The target is a DUF494 family protein from Vibrio, and the sequence used here may be just one domain of it. The binder is an antibody Fv with a heavy chain (HC) and a light chain (LC), each numbered sequentially.

Target: MMYAELIDMDDFMLVMTRLGITTDERRDFEYVTSRIEQWLNEASEKDSREFWQTIDDIEEDGILLPDVENIILWSRKLPMAS

Starting Fv: VH: QVQLQESGPGLVKPSETLSLTCTVSGGSISSDGRLWGWIRQPPGKGLEWIGSISYSGSTYYNPSLKSRVTISVDTSKNQFSLKMNSMTAADTAVYYCARATLYYLPKPGRYEQSHFRYWGQGTLVTVSS VL: QSALTQPPSVSGAPGQRVAISCTGSSASISENNDVHWYQQLPRTAPKLLIYGDSNRPSGVPDRFSGSQSGTSASLVITGLQPEDEADYFCQSFDTSLKAAVFGTGTKVTVL

Folding the sequences together gives this model.
Amino acid sequence: MMYAELIDMDDFMLVMTRLGITTDERRDFEYVTSRIEQWLNEASEKDSREFWQTIDDIEEDGILLPDVENIILWSRKLPMAS
Amino acid sequence: QVQLQESGPGLVKPSETLSLTCTVSGGSISSDGRLWGWIRQPPGKGLEWIGSISYSGSTYYNPSLKSRVTISVDTSKNQFSLKMNSMTAADTAVYYCARATLYYLPKPGRYEQSHFRYWGQGTLVTVSS
Amino acid sequence: QSALTQPPSVSGAPGQRVAISCTGSSASISENNDVHWYQQLPRTAPKLLIYGDSNRPSGVPDRFSGSQSGTSASLVITGLQPEDEADYFCQSFDTSLKAAVFGTGTKVTVL
Repeated sequence: MMYAELIDMDDFMLVMTRLGITTDERRDFEYVTSRIEQWLNEASEKDSREFWQTIDDIEEDGILLPDVENIILWSRKLPMAS
Repeated sequence: QVQLQESGPGLVKPSETLSLTCTVSGGSISSDGRLWGWIRQPPGKGLEWIGSISYSGSTYYNPSLKSRVTISVDTSKNQFSLKMNSMTAADTAVYYCARATLYYLPKPGRYEQSHFRYWGQGTLVTVSS
Repeated sequence: QSALTQPPSVSGAPGQRVAISCTGSSASISENNDVHWYQQLPRTAPKLLIYGDSNRPSGVPDRFSGSQSGTSASLVITGLQPEDEADYFCQSFDTSLKAAVFGTGTKVTVL
């Protein structure tokens, strides 16, 4: 059994990179969330599903540090923004 | 983690209404991007999706059952419920509650219900005189 | 009403490879529709085994794998174990029905 599986910003950035979401090594909330939004608006249907499935896994399998949790919560509100 | 538990009567008379409740624990029913669903399985047979609901009250129903199914949510109790009218012997089944995800897909501009990650233990409902 | 089609049963000896097919229509299985898989042990609730065609939730052994091509999907079990004896169901979202649809189910028997 491992210690608690903490998901910090470095872990989250690796996941974003694997999905093809480039952040130019910037980690601030405003930049990362703008990149996610831009990427989702251009993503194929399949890639959008992969993004949400990956976010579900992170939320279900990890203990999120507050900065990662805030990015994820913001991302889930994207469909509600007009 | 999130746990779901069905409750309700195990026996229903023909033509009467089934009423089941699912209680969610270890997490909040008031979660963006989640759907709360009902799925049934007749003994020895396959799975049939009945319907799902968001915490805000948006409902999605199996077209073949829609005319007699109502799903509701009570966020203050962390529960959601199923009512199914006009029960017959063909409705005898194990009824499961489950949690799925609702995705918004911007490119096609639609919502999509995905996989069911958490399931209740199931409750057998028998329709018998 | 439309179910995804699966073979009723497959069998293999311990250590062997078995594959379970899941066949739909262009409305239920396509490059724009993911397939999910559930394992159901006797007298238990279904358990998510594979989602998004090929992803394993935490705790699912890597001997389970999934794939999709055309209007069909496949679940493969390598290194078959006695505890894999169960019913397996695929599931997708049918865009024509606007409904979650499950496969007919496959019983895996370990010889």

The site is mostly helical and highly charged. Target D56, D57, E59 and E60 form an acidic patch, with basic R76 and K77 nearby, while E45 and R49 offer another pair of opposite charges. L40, W52, L73 and the loop residues L78 and P79 supply nonpolar surface. The Fv binds mainly through its long CDR-H3 in the starting model.

All structures and outcomes here are computed predictions, and none comes from an experiment. Each mutant is compared with the template, meaning the best design up to that point.

## Mutant 1: HC 105 and LC 58

HC L105->E + LC S58->T is predicted to be damaging. In the template, HC L105 packs against target E45, S48 and R49, while LC S58 only grazes target D61. The mutant cannot be placed reliably on the target. A carboxylate beside E45 could be repelled, but the two replacements are not tested separately. The template stays.

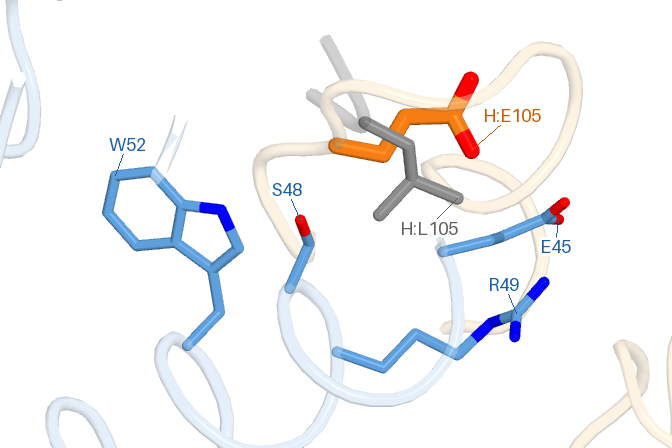
HC L105->E is overlaid on the template's pose near target E45, S48, R49 and W52, with the old side chain gray, the new one orange and target residues blue. Only one of the repeated predictions is pictured each time, with dashes for its possible hydrogen bonds; the description keeps to bonds found in a majority of the models.

## Mutant 2: HC 33 and HC 103

HC G33->S + HC Y103->K gives a predicted loss and is set aside. HC Y103 lies against target R49, W52 and Q53 and hydrogen-bonds to D56, whereas HC G33 only brushes R76. No dependable binding mode emerges. Lysine would give up the broad ring and bring positive charge toward R49, although the serine may also contribute.

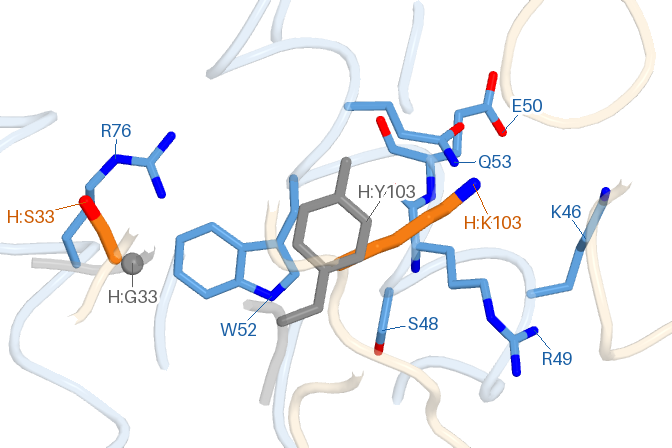
HC G33->S + HC Y103->K is overlaid on the template's pose near target R49, W52, Q53 and R76.

## Mutant 3: LC 32

LC N32->D is predicted to be tolerated, with no clear change. The asparagine packs on target E45 and makes a backbone hydrogen bond to R49. Aspartate keeps that bond and puts a like charge near E45, apparently at little cost. The template is retained.

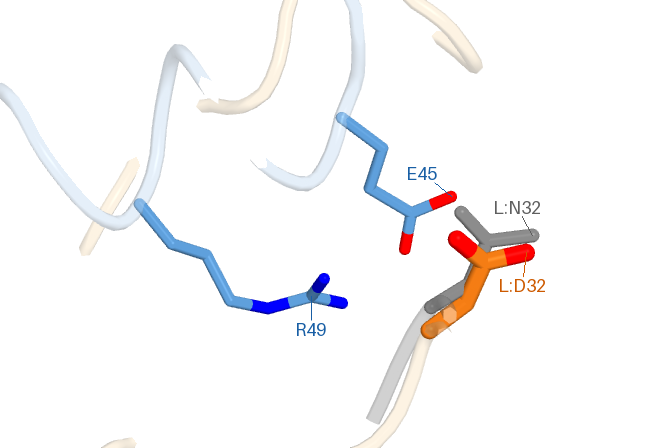
LC N32->D is shown with target E45 and R49.

## Mutant 4: HC 117 and LC 58

The prediction for HC R117->W + LC S58->P is a loss. HC R117 forms a salt bridge with target D57 and rests against E60, and LC S58 sits at the fringe by D61. The mutant's placement is uncertain. Tryptophan cannot supply the charge that suits this acidic patch, but proline could also distort CDR-L2. Neither replacement is kept.

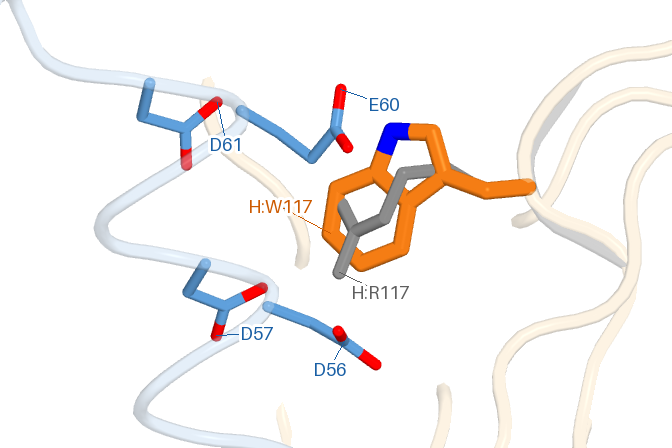
HC R117->W is overlaid on the template's pose beside target D56, D57, E60 and D61.

## Mutant 5: HC 32 and HC 101

HC D32->E + HC T101->Y brings a large predicted gain and becomes the template. HC T101 offers a hydrogen bond to target D56. Tyrosine instead packs on D56 and R76 and reaches E60 with a hydrogen bond. In CDR-H1, HC D32 packs on R76 and forms a salt bridge with K77, while the longer glutamate loses that bridge and lies along L73, R76 and K77.

Nearby, HC Y103 gains packing on target D56, HC R34 loses its salt bridge to D56, and HC L105 leaves R49. Broader packing seems to outweigh the lost ion pairs, though this mutant alone cannot divide the credit.

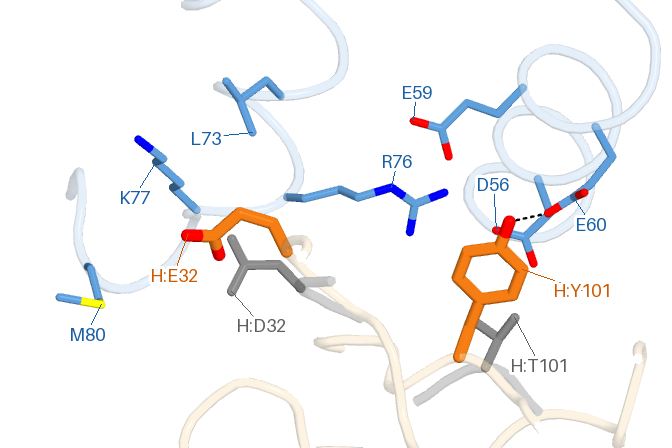
HC D32->E + HC T101->Y is shown with target D56, E60, L73, R76 and K77.

## Mutant 6: HC 101 and HC 103

HC Y101->G + HC Y103->F is predicted to be severely damaging. In the template, both rings pack on target D56, with HC Y101 hydrogen-bonding to E60 and HC Y103 to D56. The mutant has no trustworthy docked structure. Glycine removes a whole side chain and phenylalanine removes a hydroxyl, so either or both could be responsible. Both tyrosines stay.

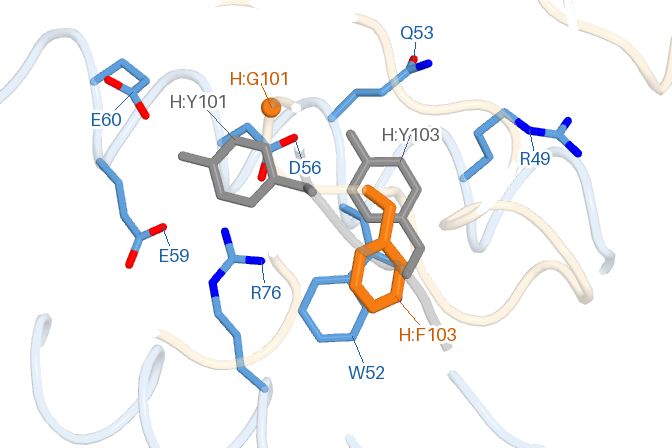
HC Y101->G + HC Y103->F is overlaid on the template's pose near target W52, D56, E60 and R76.

## Mutant 7: HC 106

A large predicted loss follows HC P106->Y. The proline packs on target L40 and N41, and with tyrosine the complex is no longer modelled with confidence. Proline is compact and restricts the backbone, so the replacement may crowd the target or change the loop's shape. The template keeps proline.

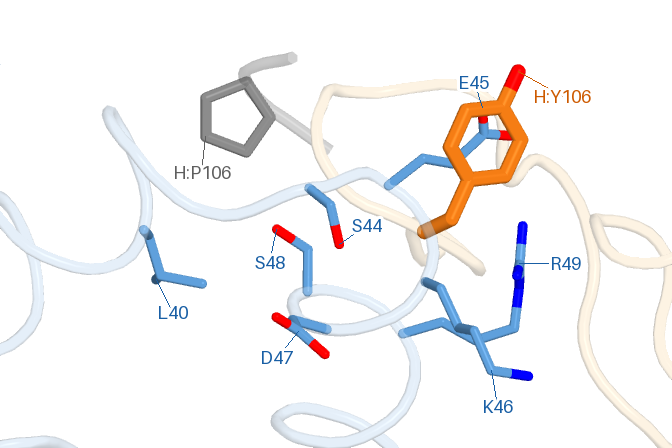
HC P106->Y is overlaid on the template's pose near target L40, E45, S48 and R49.

## Mutant 8: HC 108

HC P108->G is predicted to be advantageous and is carried forward. Proline packs against target E45, whereas glycine hardly reaches it, and LC N32 also loses its packing on E45. The contacts do not explain the gain. One possibility is that a freer backbone lets CDR-H3 settle more comfortably.

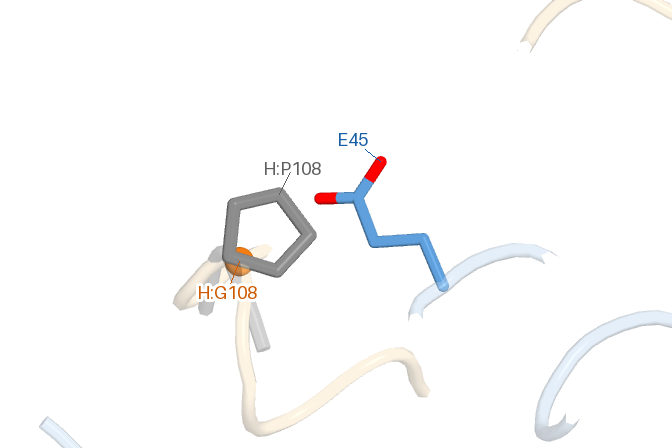
HC P108->G is shown beside target E45.

## Mutant 9: LC 55

LC N55->H comes out neutral in the prediction. This CDR-L2 asparagine skims target Q53, and histidine makes similarly faint contact with E50 and Q53. LC S58 gains packing on target D61 without a clear benefit. The position seems peripheral enough to accept a small ring, and the template is unchanged.

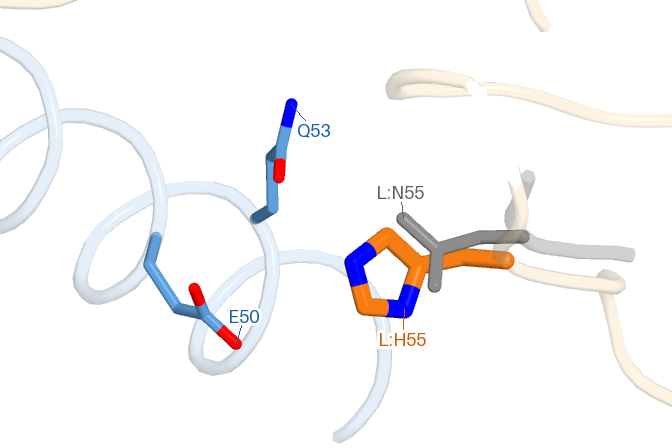
LC N55->H is shown with target E50 and Q53.

## Mutant 10: LC 32

LC N32->Q is predicted to be tolerated, with no real gain. Glutamine preserves the backbone hydrogen bond to target R49, as aspartate does. That bond appears to depend little on which of these polar side chains is present. Asparagine remains in the template.

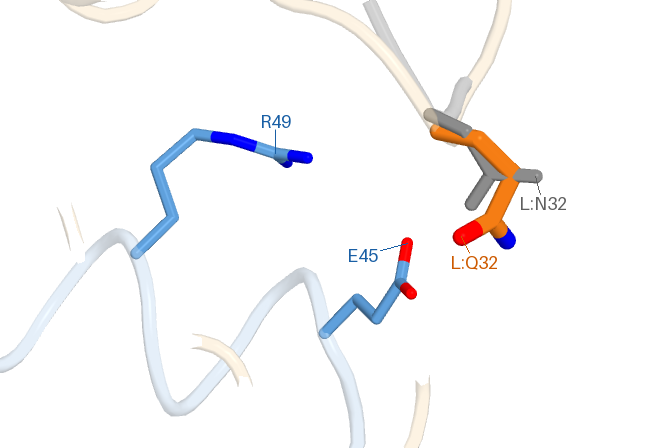
LC N32->Q is shown with target E45 and R49.

## Mutant 11: HC 101

HC Y101->T, which restores the starting residue, produces a large predicted loss. Tyrosine's packing on target D56 and R76 and its hydrogen bond to E60 give way to a glancing contact with D56. HC Y103 also loses its packing and hydrogen bond at D56, and HC E32 slips off L73.

HC R34 regains salt bridges to target D56 and E60, and HC L105 returns to R49, but these do not compensate. Because HC E32 is still present, this mutant isolates the value of the tyrosine, which seems both to fill the space between D56 and R76 and to support its neighbors. HC Y101 is kept.

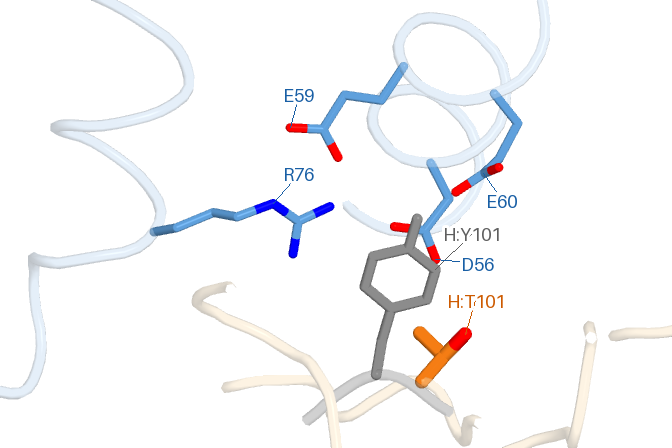
HC Y101->T is shown with target D56, E59, E60 and R76.

## Mutant 12: HC 104 and LC 55

HC Y104->R + LC N55->Y is predicted to be strongly damaging and is dropped. HC Y104 packs on target P79 and makes a backbone hydrogen bond to W52, while LC N55 lies at the edge by Q53. The prediction finds no convincing arrangement for the mutant. Arginine plausibly fits poorly against nonpolar surface, but tyrosine at LC 55 is never tested alone and may share the blame.

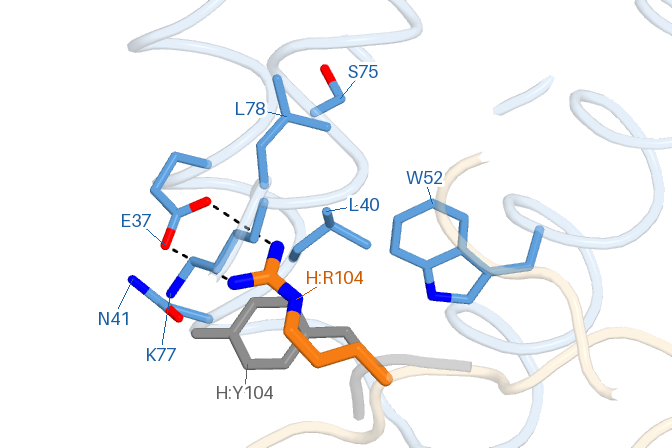
HC Y104->R is shown near target L40, W52, K77 and L78.

## Mutant 13: HC 104

HC Y104->W yields a predicted gain and enters the template. Tryptophan keeps the backbone hydrogen bond to target W52 and the packing on P79, and it adds packing on L78. The larger ring probably covers this nonpolar loop more fully. Farther away, LC S58 gains a hydrogen bond to target D61.

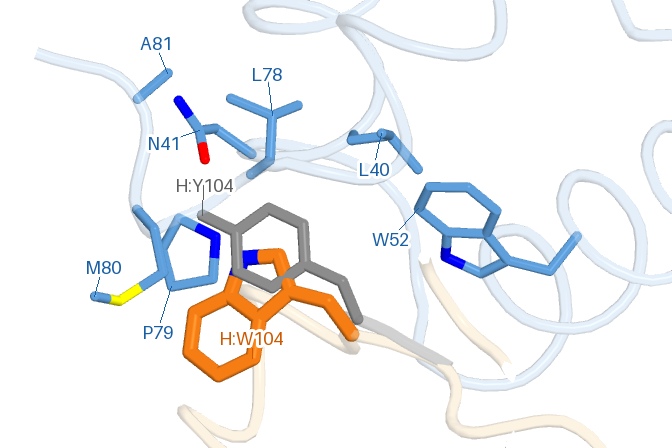
HC Y104->W is shown with target L40, W52, L78 and P79.

## Mutant 14: HC 55

For HC Y55->R, the predicted loss is large. This CDR-H2 tyrosine makes only light contact with target R76, yet the mutant cannot be docked with any certainty. Repulsion between the two arginines is a reasonable guess, as is loss of the ring's support for neighboring loops. The template keeps tyrosine.

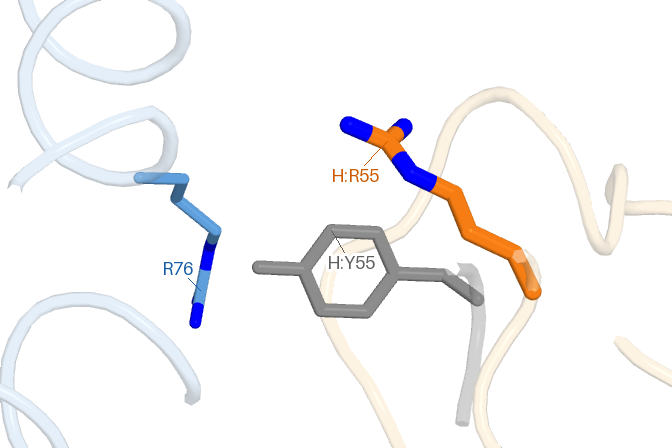
HC Y55->R is overlaid on the template's pose beside target R76.

## Mutant 15: HC 105

HC L105->I is predicted to be advantageous and is adopted. Both side chains pack on target E45 and S48, so the direct contacts do not account for the gain. HC Y111, however, gains a hydrogen bond to the backbone of target L78. Isoleucine branches closer to the main chain than leucine and may subtly reposition CDR-H3.

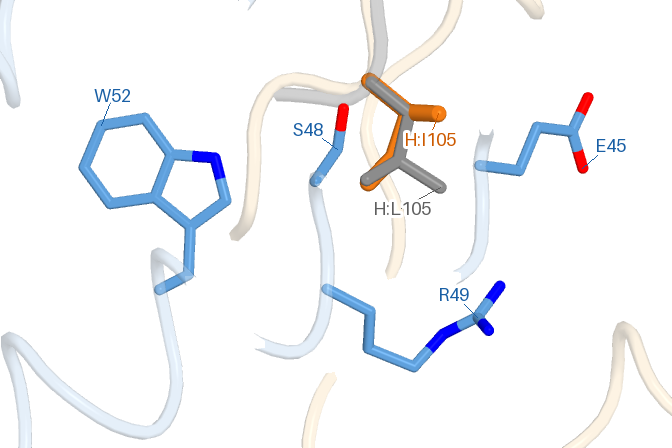
HC L105->I is shown with target E45, S48, R49 and W52.

## The resulting design

The best design overall carries HC D32->E + T101->Y + Y104->W + L105->I + P108->G, with the LC unchanged. It shows a large predicted gain over the start, and its interface is modelled confidently.

Final Fv: VH: QVQLQESGPGLVKPSETLSLTCTVSGGSISSEGRLWGWIRQPPGKGLEWIGSISYSGSTYYNPSLKSRVTISVDTSKNQFSLKMNSMTAADTAVYYCARAYLYWIPKGGRYEQSHFRYWGQGTLVTVSS VL: QSALTQPPSVSGAPGQRVAISCTGSSASISENNDVHWYQQLPRTAPKLLIYGDSNRPSGVPDRFSGSQSGTSASLVITGLQPEDEADYFCQSFDTSLKAAVFGTGTKVTVL

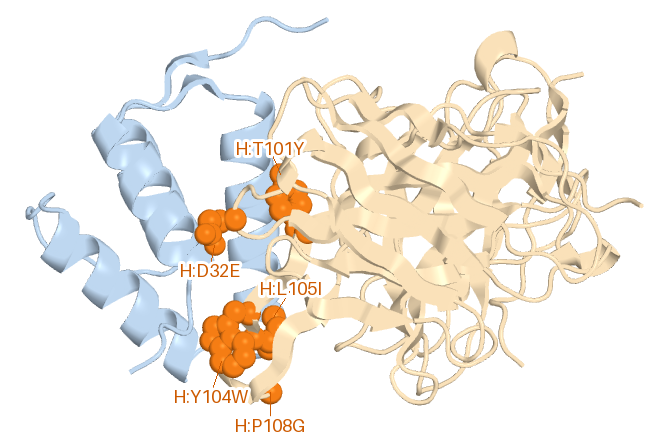
The whole final complex is shown with the target pale blue, the binder pale orange and the side chains that differ from the start as orange spheres.

## What the target asks of a binder

The predictions favor aromatic side chains in CDR-H3, even on this charged surface. The clearest case is tyrosine at HC 101, spanning target D56 and R76 and hydrogen-bonding to E60. Tryptophan at HC 104 suits L78 and P79. Tyrosine at HC 103 lies across R49, W52, Q53 and D56, although its replacements are tested only in pairs. Further along the loop, the favored residues are nonpolar isoleucine at HC 105, proline at HC 106 and flexible glycine at HC 108.

Complementary charges surround this core in the final model. HC R34, R99, R110 and R117 pair with target E59, E60, E45 and D57, respectively, while HC E112 and LC D34 meet R49. HC E32 packs along L73, R76 and K77, with no separately established benefit. LC 32 and LC 55 accept the modest polar changes tried without improving.

The predictions argue against shrinking HC 101 to threonine, putting a bulky tyrosine at HC 106, or placing arginine at HC 55 near target R76. Paired replacements also suggest, less firmly, avoiding glutamate at HC 105, positive charge at HC 103 or 104, and removal of the charge at HC 117.